# Reading the interface of a minibinder against a DUF4384 protein

The target is a DUF4384 domain-containing protein from Rhodospirillales, possibly a single domain of it: MIPAHRVPPGSLVTATVDGRAVLCLKVERPGRDYINHYLVALTAGRRDLALIYIDPDTPLAVAEGAAIDLGEASGGYPDIGDAFATPSGTFLKLRDEPKAQKTFAYVDLATGLVRPRMERQAGGLVAWAVRAG

The starting design is a 76-residue minibinder: GAEEEEREFREYLREFREDLRAVIAAPGITARQLRNFMQDFRQENPELYRLYVERKITDPLAREVFRSYERALAAQ

Here is the predicted structure of the unmutated complex.
């Protein structure tokens, strides 16, 4: 167990979400004078995927051997929970917070960093699935 | 200044037009996917989107872009 601020963004971790152990992506959003830390509960319903704010001192367990497997890009435009390809990488479109209906976040699946804007270059939808270690 | 802001706005609108054209041309694009594209636009440009909804867009390039979106939706 190590504090969230020491877990590199993009790492997969096991955390308790709604009383259950859940495989999560560790995510960061840099602010002006600080970094906000989040989890994405990867086994939640796809349209329910969201940034879940966590305290920087929250103890996390790195999920050794877990991975997110990515397929090939194909046509389409992402909804909440879809991954999509851009020239800058593969991103996951999320609710900006668990109850958000109309505000979204875009997380780089390789780096775990939030991007402030959707890159709208046509890259297409990317199938994704989690693999436990 | 105001001149730089208008140049940046024009550049943004041209880029948005090209992005929209690419989405419309995607094989199998659906009305839902077109609306998702516009929701991302709304999040990034809430004031321009508000003017569109209120039918107050006067800029010819912006009018062209939103008409293209509406035509694409109607064709679905």

The target's site combines strand residues Lys93, Phe104 and Tyr106 with loops bearing Gly76, Tyr77, Asp79, Lys102, Arg117, Met118 and Arg120. The binder meets it mainly through helix 2, with help from helix 1. The structures and binding effects described here may be plausible, but all come from computation rather than measurement.

Each mutant is compared with the template, the best design so far.

## 1. Positions 32 and 36

With tyrosine in place of Arg32 and lysine in place of Asn36, predicted binding is greatly reduced. In the template, both residues touch the target's Asp79, Arg32 through a salt bridge. Tyrosine cannot supply that charge, and lysine may fit poorly where Asn36 rests on the target's Tyr77. No reliable pose emerges.

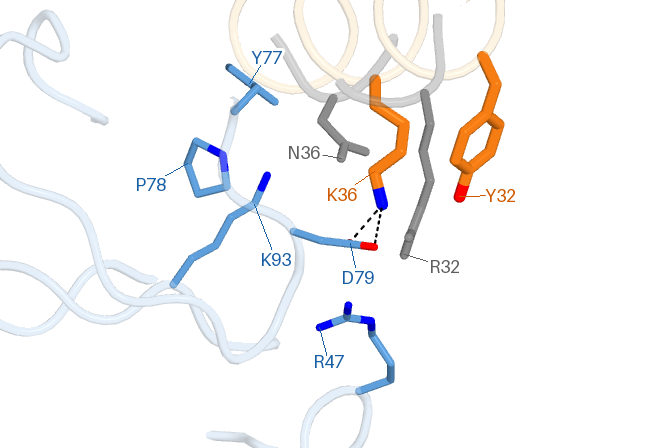
Tyrosine at 32 and lysine at 36 near the target's Tyr77 and Asp79, with old side chains gray, new ones orange and target residues blue. Dashes in these pictures mark polar contacts in a single prediction; the text counts only contacts that most of the models share.

## 2. Positions 33 and 43

Methionine in place of Gln33 and valine in place of Gln43 make binding far less likely, by the model, which cannot place the binder confidently. Gln33 lies against the target's Gly76 and Tyr77, while Gln43 hydrogen-bonds to its Tyr106 and Phe104 backbone. Valine's side chain cannot hydrogen-bond, although either mutation could be responsible.

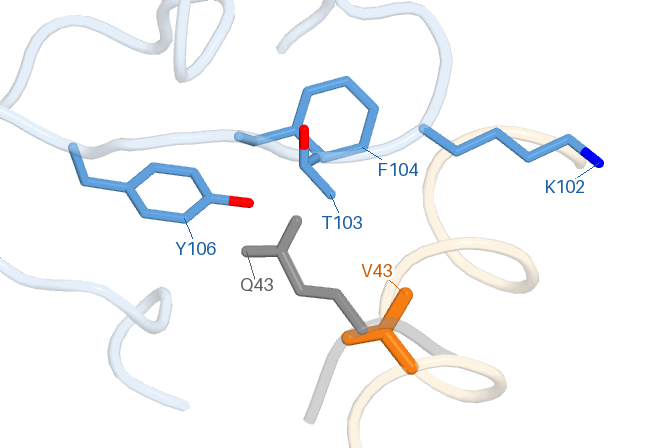
Valine in place of Gln43, near the target's Phe104 and Tyr106.

## 3. Positions 37 and 43

Glutamate in place of Phe37, with threonine in place of Gln43, is predicted to destabilize the complex severely. The pose is uncertain. Glutamate puts charge where an aromatic ring meets the target's Tyr77, and threonine may be too short to reach glutamine's partners.

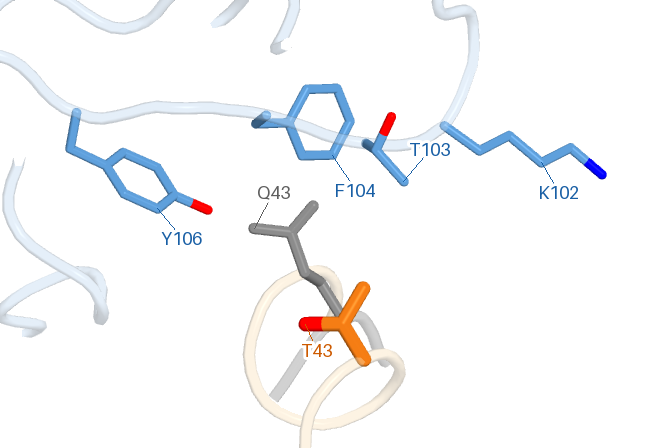
Threonine in place of Gln43, overlaid on the template's pose beside the target's Phe104 and Tyr106.

## 4. Positions 32 and 36

Given lysine in place of Arg32 and histidine in place of Asn36, predicted binding falls sharply. No dependable arrangement is found. Lysine preserves the charge facing the target's Asp79, so suspicion falls on histidine, whose ring might crowd the target's Tyr77 and Asp79.

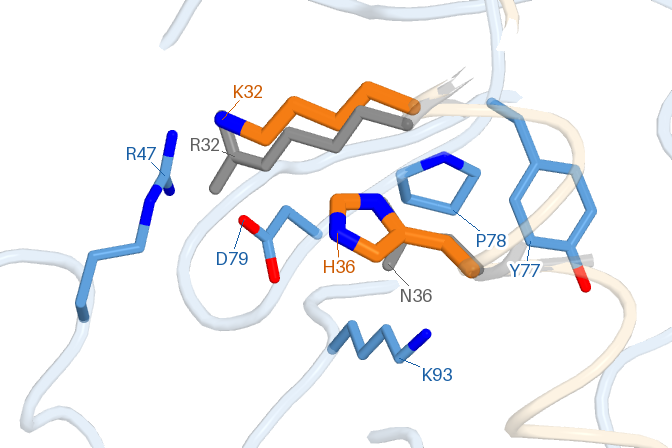
Lysine at 32 and histidine at 36, near the target's Tyr77 and Asp79.

## 5. Positions 40 and 44

Valine in place of Asp40 and glutamine in place of Glu44 leave the mutant much less likely to bind, by the model, and without a settled pose. Asp40 forms a salt bridge with the target's Lys93 and hydrogen bonds with its Tyr77 and Tyr106. Valine can make none of these, a seemingly greater loss than neutralizing Glu44.

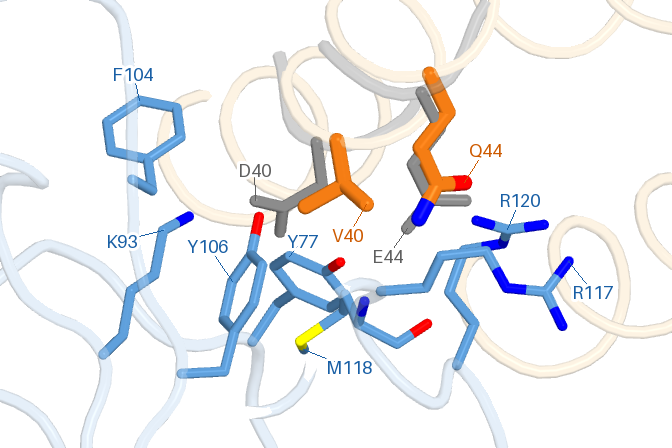
Valine at 40 and glutamine at 44, overlaid on the template's pose near the target's Lys93, Tyr106 and Arg117.

## 6. Positions 39 and 44

With aspartate in place of Gln39 and glutamine in place of Glu44, predicted binding is improved. Asp39 keeps the contact with the target's Phe104 and adds a salt bridge to its Lys102. That plausibly outweighs two lost hydrogen bonds, from binder position 44 to the target's Met118 backbone and from Gln43 to the target's Tyr106.

Both mutations enter the template. Since Gln44 is tolerated here, valine looks the likelier culprit in mutant 5.

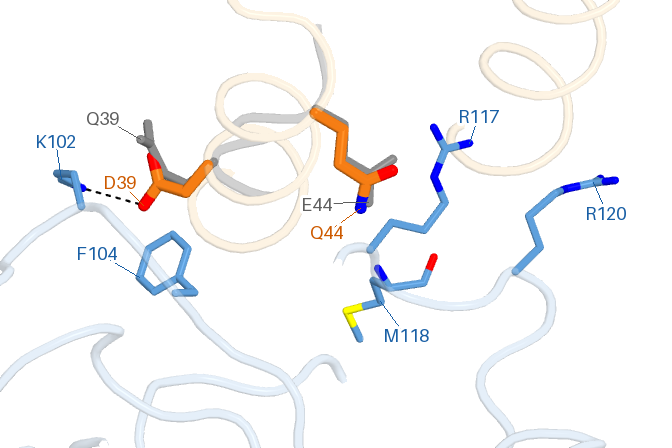
Aspartate at 39 and glutamine at 44, with the target's Lys102, Phe104 and Arg117.

## 7. Positions 33 and 39

Arginine in place of Gln33 and lysine in place of Asp39 are predicted to destabilize the complex heavily. The binder's placement becomes doubtful. Lysine probably turns attraction to the target's Lys102 into repulsion, and arginine may be too long beside its Gly76 and Tyr77.

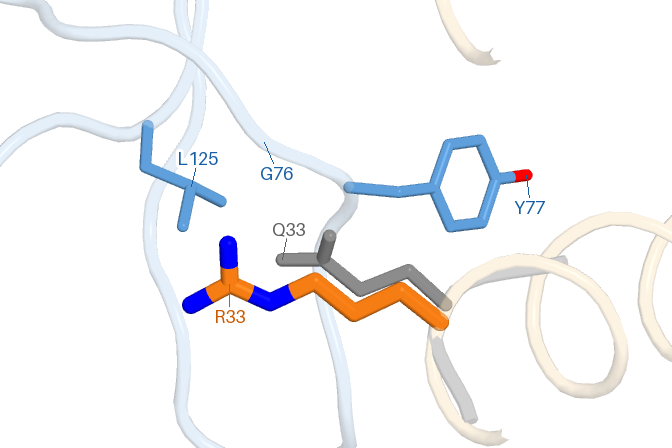
Arginine in place of Gln33, near the target's Gly76 and Tyr77.

## 8. Positions 15 and 43

For aspartate in place of Glu15 and threonine in place of Gln43, predicted binding is much reduced, with no trustworthy pose. Both side chains shorten, which could pull position 15 away from the target's Arg120 and cost position 43 its hydrogen bond to the target's Phe104 backbone.

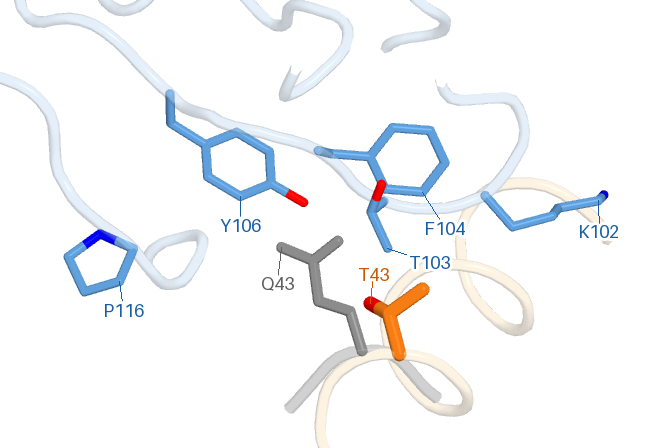
Threonine in place of Gln43, beside the target's Thr103 and Phe104.

## 9. Positions 33 and 39

The model rates binding far less likely with leucine in place of Gln33 and glutamate in place of Asp39. Leu33 leaves the target's Gly76 and Tyr77 for its Asp79, and Glu39 makes no salt bridge to its Lys102. The binder's Asn36 gains hydrogen bonds, but it and Asp40 stop packing against the target's Tyr77. Helix 2 seems to shift, so keeping the charge does not guarantee the fit.

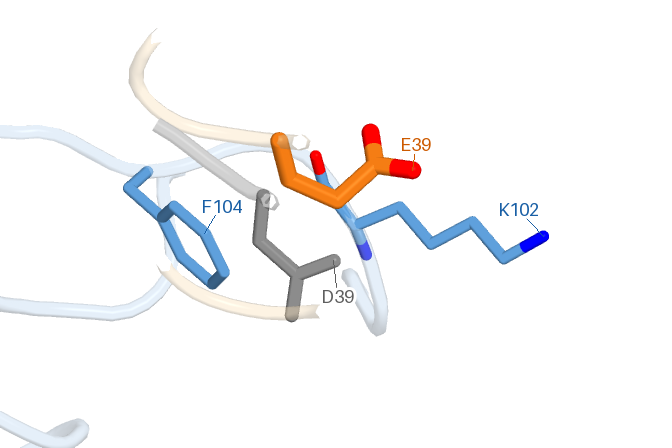
Glutamate in place of Asp39, with the target's Lys102 and Phe104.

## 10. Positions 19 and 42

Isoleucine in place of Asp19, together with alanine in place of Arg42, greatly reduces predicted binding. Ile19 still touches the target's Arg120 but cannot form the salt bridge. Ala42 gives up packing and a backbone hydrogen bond with the target's Lys102. Removing the like charge beside that lysine apparently fails to compensate.

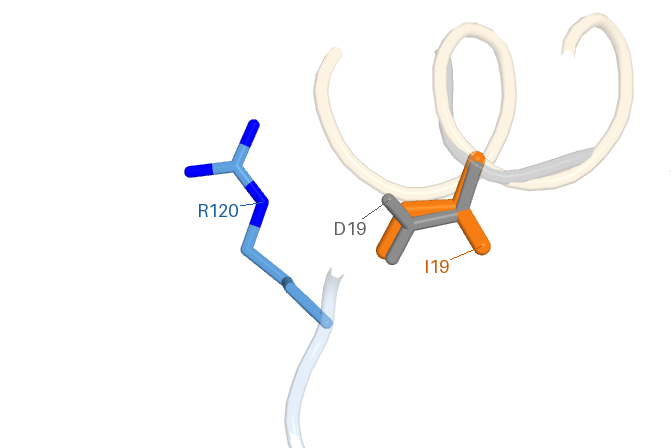
Isoleucine in place of Asp19, with the target's Arg120.

## 11. Positions 23 and 32

Leucine in place of Val23 and lysine in place of Arg32 are predicted to stabilize the complex. Leu23 still meets the target's Tyr77, perhaps more snugly. Lys32 retains the salt bridge to the target's Asp79 while shedding arginine's close approach to its positive Arg47. Either could explain the gain, and both join the template. This also points to histidine as the problem in mutant 4.

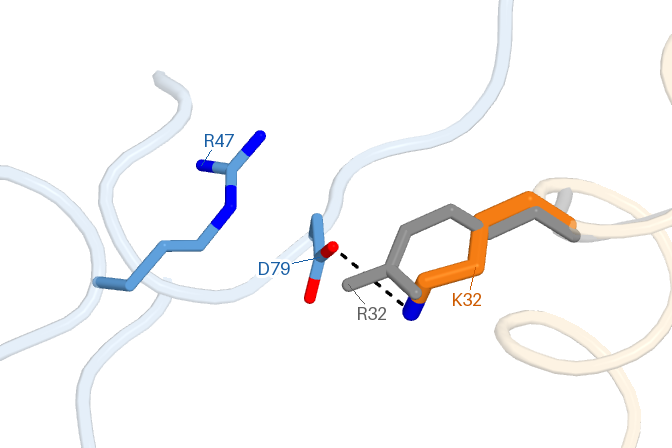
Lysine in place of Arg32, with the target's Arg47 and Asp79.

## 12. Positions 36 and 43

With histidine in place of Asn36 and phenylalanine in place of Gln43, the mutant is far less likely to bind, by the model. No convincing pose remains. Rings replace two amides, one against the target's Tyr77 and Asp79 and one against its Thr103 and Phe104, and either may be too bulky.

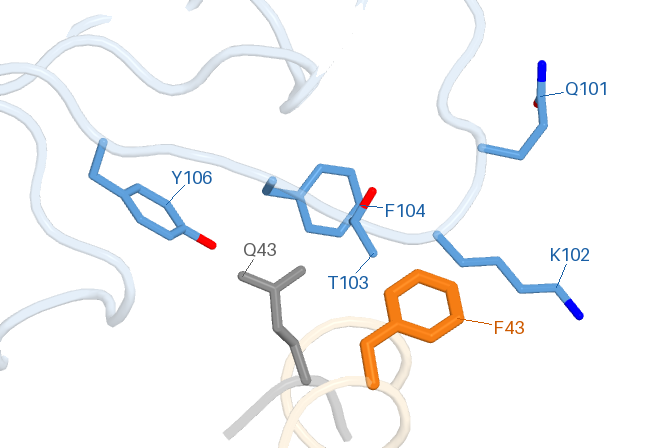
Phenylalanine in place of Gln43, near the target's Thr103 and Phe104.

## 13. Positions 18 and 40

Predicted binding drops steeply with aspartate in place of Glu18 and leucine in place of Asp40, and the pose is unresolved. Glu18 only grazes the target's Arg120, so position 40 is the stronger suspect. Leucine is close to aspartate in shape but offers no polar partner for the target's Lys93, Tyr77 or Tyr106.

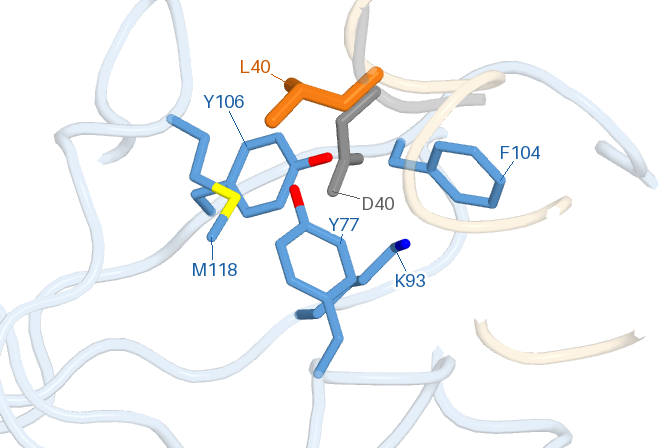
Leucine in place of Asp40, among the target's Tyr77, Lys93 and Tyr106.

## 14. Positions 57 and 65

With leucine in place of Ile57 and isoleucine in place of Val65, predicted binding is reduced. Neither position, in a loop and helix 4 respectively, touches the target consistently before or after. The binder's Gln33 loses contact with the target's Gly76, hinting at an indirect effect, but the cause is unclear.

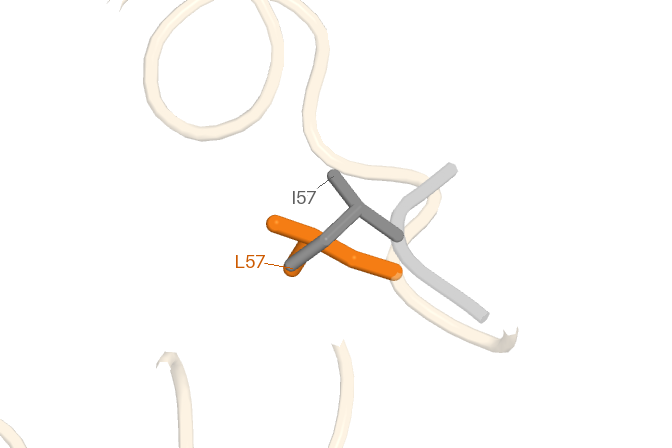
Leucine in place of Ile57, with no target residue near enough to show.

## 15. Positions 15 and 43

Aspartate in place of Glu15 and tyrosine in place of Gln43 are predicted to destabilize the complex markedly. Yet Asp15 keeps a salt bridge to the target's Arg120, and Tyr43 keeps the hydrogen bond to its Phe104 backbone while adding contact with its Tyr106. The binder's Gln44 even gains a hydrogen bond. The contacts do not explain this result.

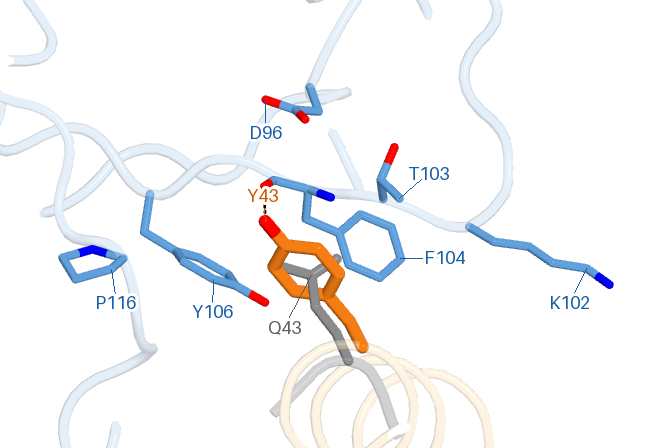
Tyrosine in place of Gln43, with the target's Thr103, Phe104 and Tyr106.

## 16. Positions 3 and 26

Alanine in place of Glu3 and glutamate in place of Ala26 make binding more likely, by the model. Position 3 has no lasting target contact in either form. Glu26 reaches from a binder loop, where alanine had none, to touch the target's Gly75 and hydrogen-bond to its Gly76 backbone. Glycine leaves its backbone accessible, so this extension is a plausible source of the gain. The template takes both mutations.

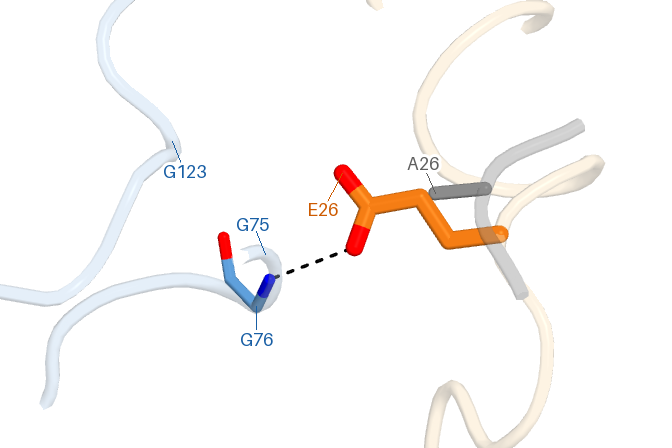
Glutamate in place of Ala26, beside the target's Gly75 and Gly76.

## 17. Positions 43 and 44

With methionine in place of Gln43 and tyrosine in place of Gln44, predicted binding is strongly reduced. Met43 lies against the target's Thr103 and Phe104 but loses the backbone hydrogen bond, while Tyr44 still meets its Arg117. The binder's Glu15 also loses its salt bridge to the target's Arg120, and Asp39 its packing on the target's Lys102, suggesting a wider disturbance.

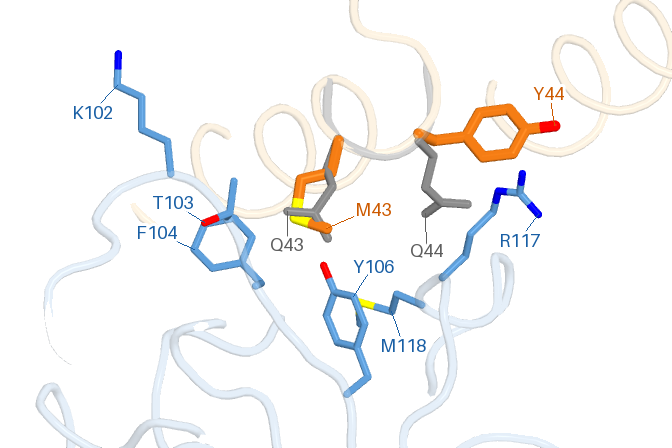
Methionine at 43 and tyrosine at 44, with the target's Thr103, Phe104 and Arg117.

## What this target wants

The best design is mutant 16, carrying Ala3, Leu23, Glu26, Lys32, Asp39 and Gln44. Its interface is confidently modelled, and predicted binding is greatly improved over the start.

Its sequence is: GAAEEEREFREYLREFREDLRALIAEPGITAKQLRNFMDDFRQQNPELYRLYVERKITDPLAREVFRSYERALAAQ

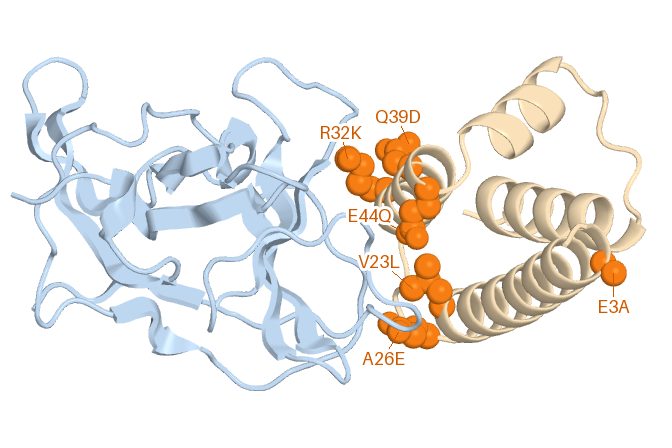
The final complex, with the target pale blue, the binder pale orange and side chains that differ from the start as orange spheres.

The predictions favor complementary charges on the binder: Asp40 for the target's Lys93 and neighboring tyrosines, Asp39 for its Lys102, Glu15 and Asp19 for its Arg120, and Lys32 for its Asp79. Around the target's Tyr77, they favor hydrophobic Leu23 and Phe37 alongside the amides Gln33 and Asn36. The binder's Glu26, Arg42 and Gln43 hydrogen-bond to the target's backbone at Gly76, Lys102 and Phe104 respectively, while Gln44 rests on its Arg117.

The predictions disfavor hydrophobic residues at binder position 40, lysine or glutamate at 39, larger side chains at 36, and every replacement tried for Gln33 or Gln43. Because all mutations come in pairs, these preferences for individual positions remain inferences.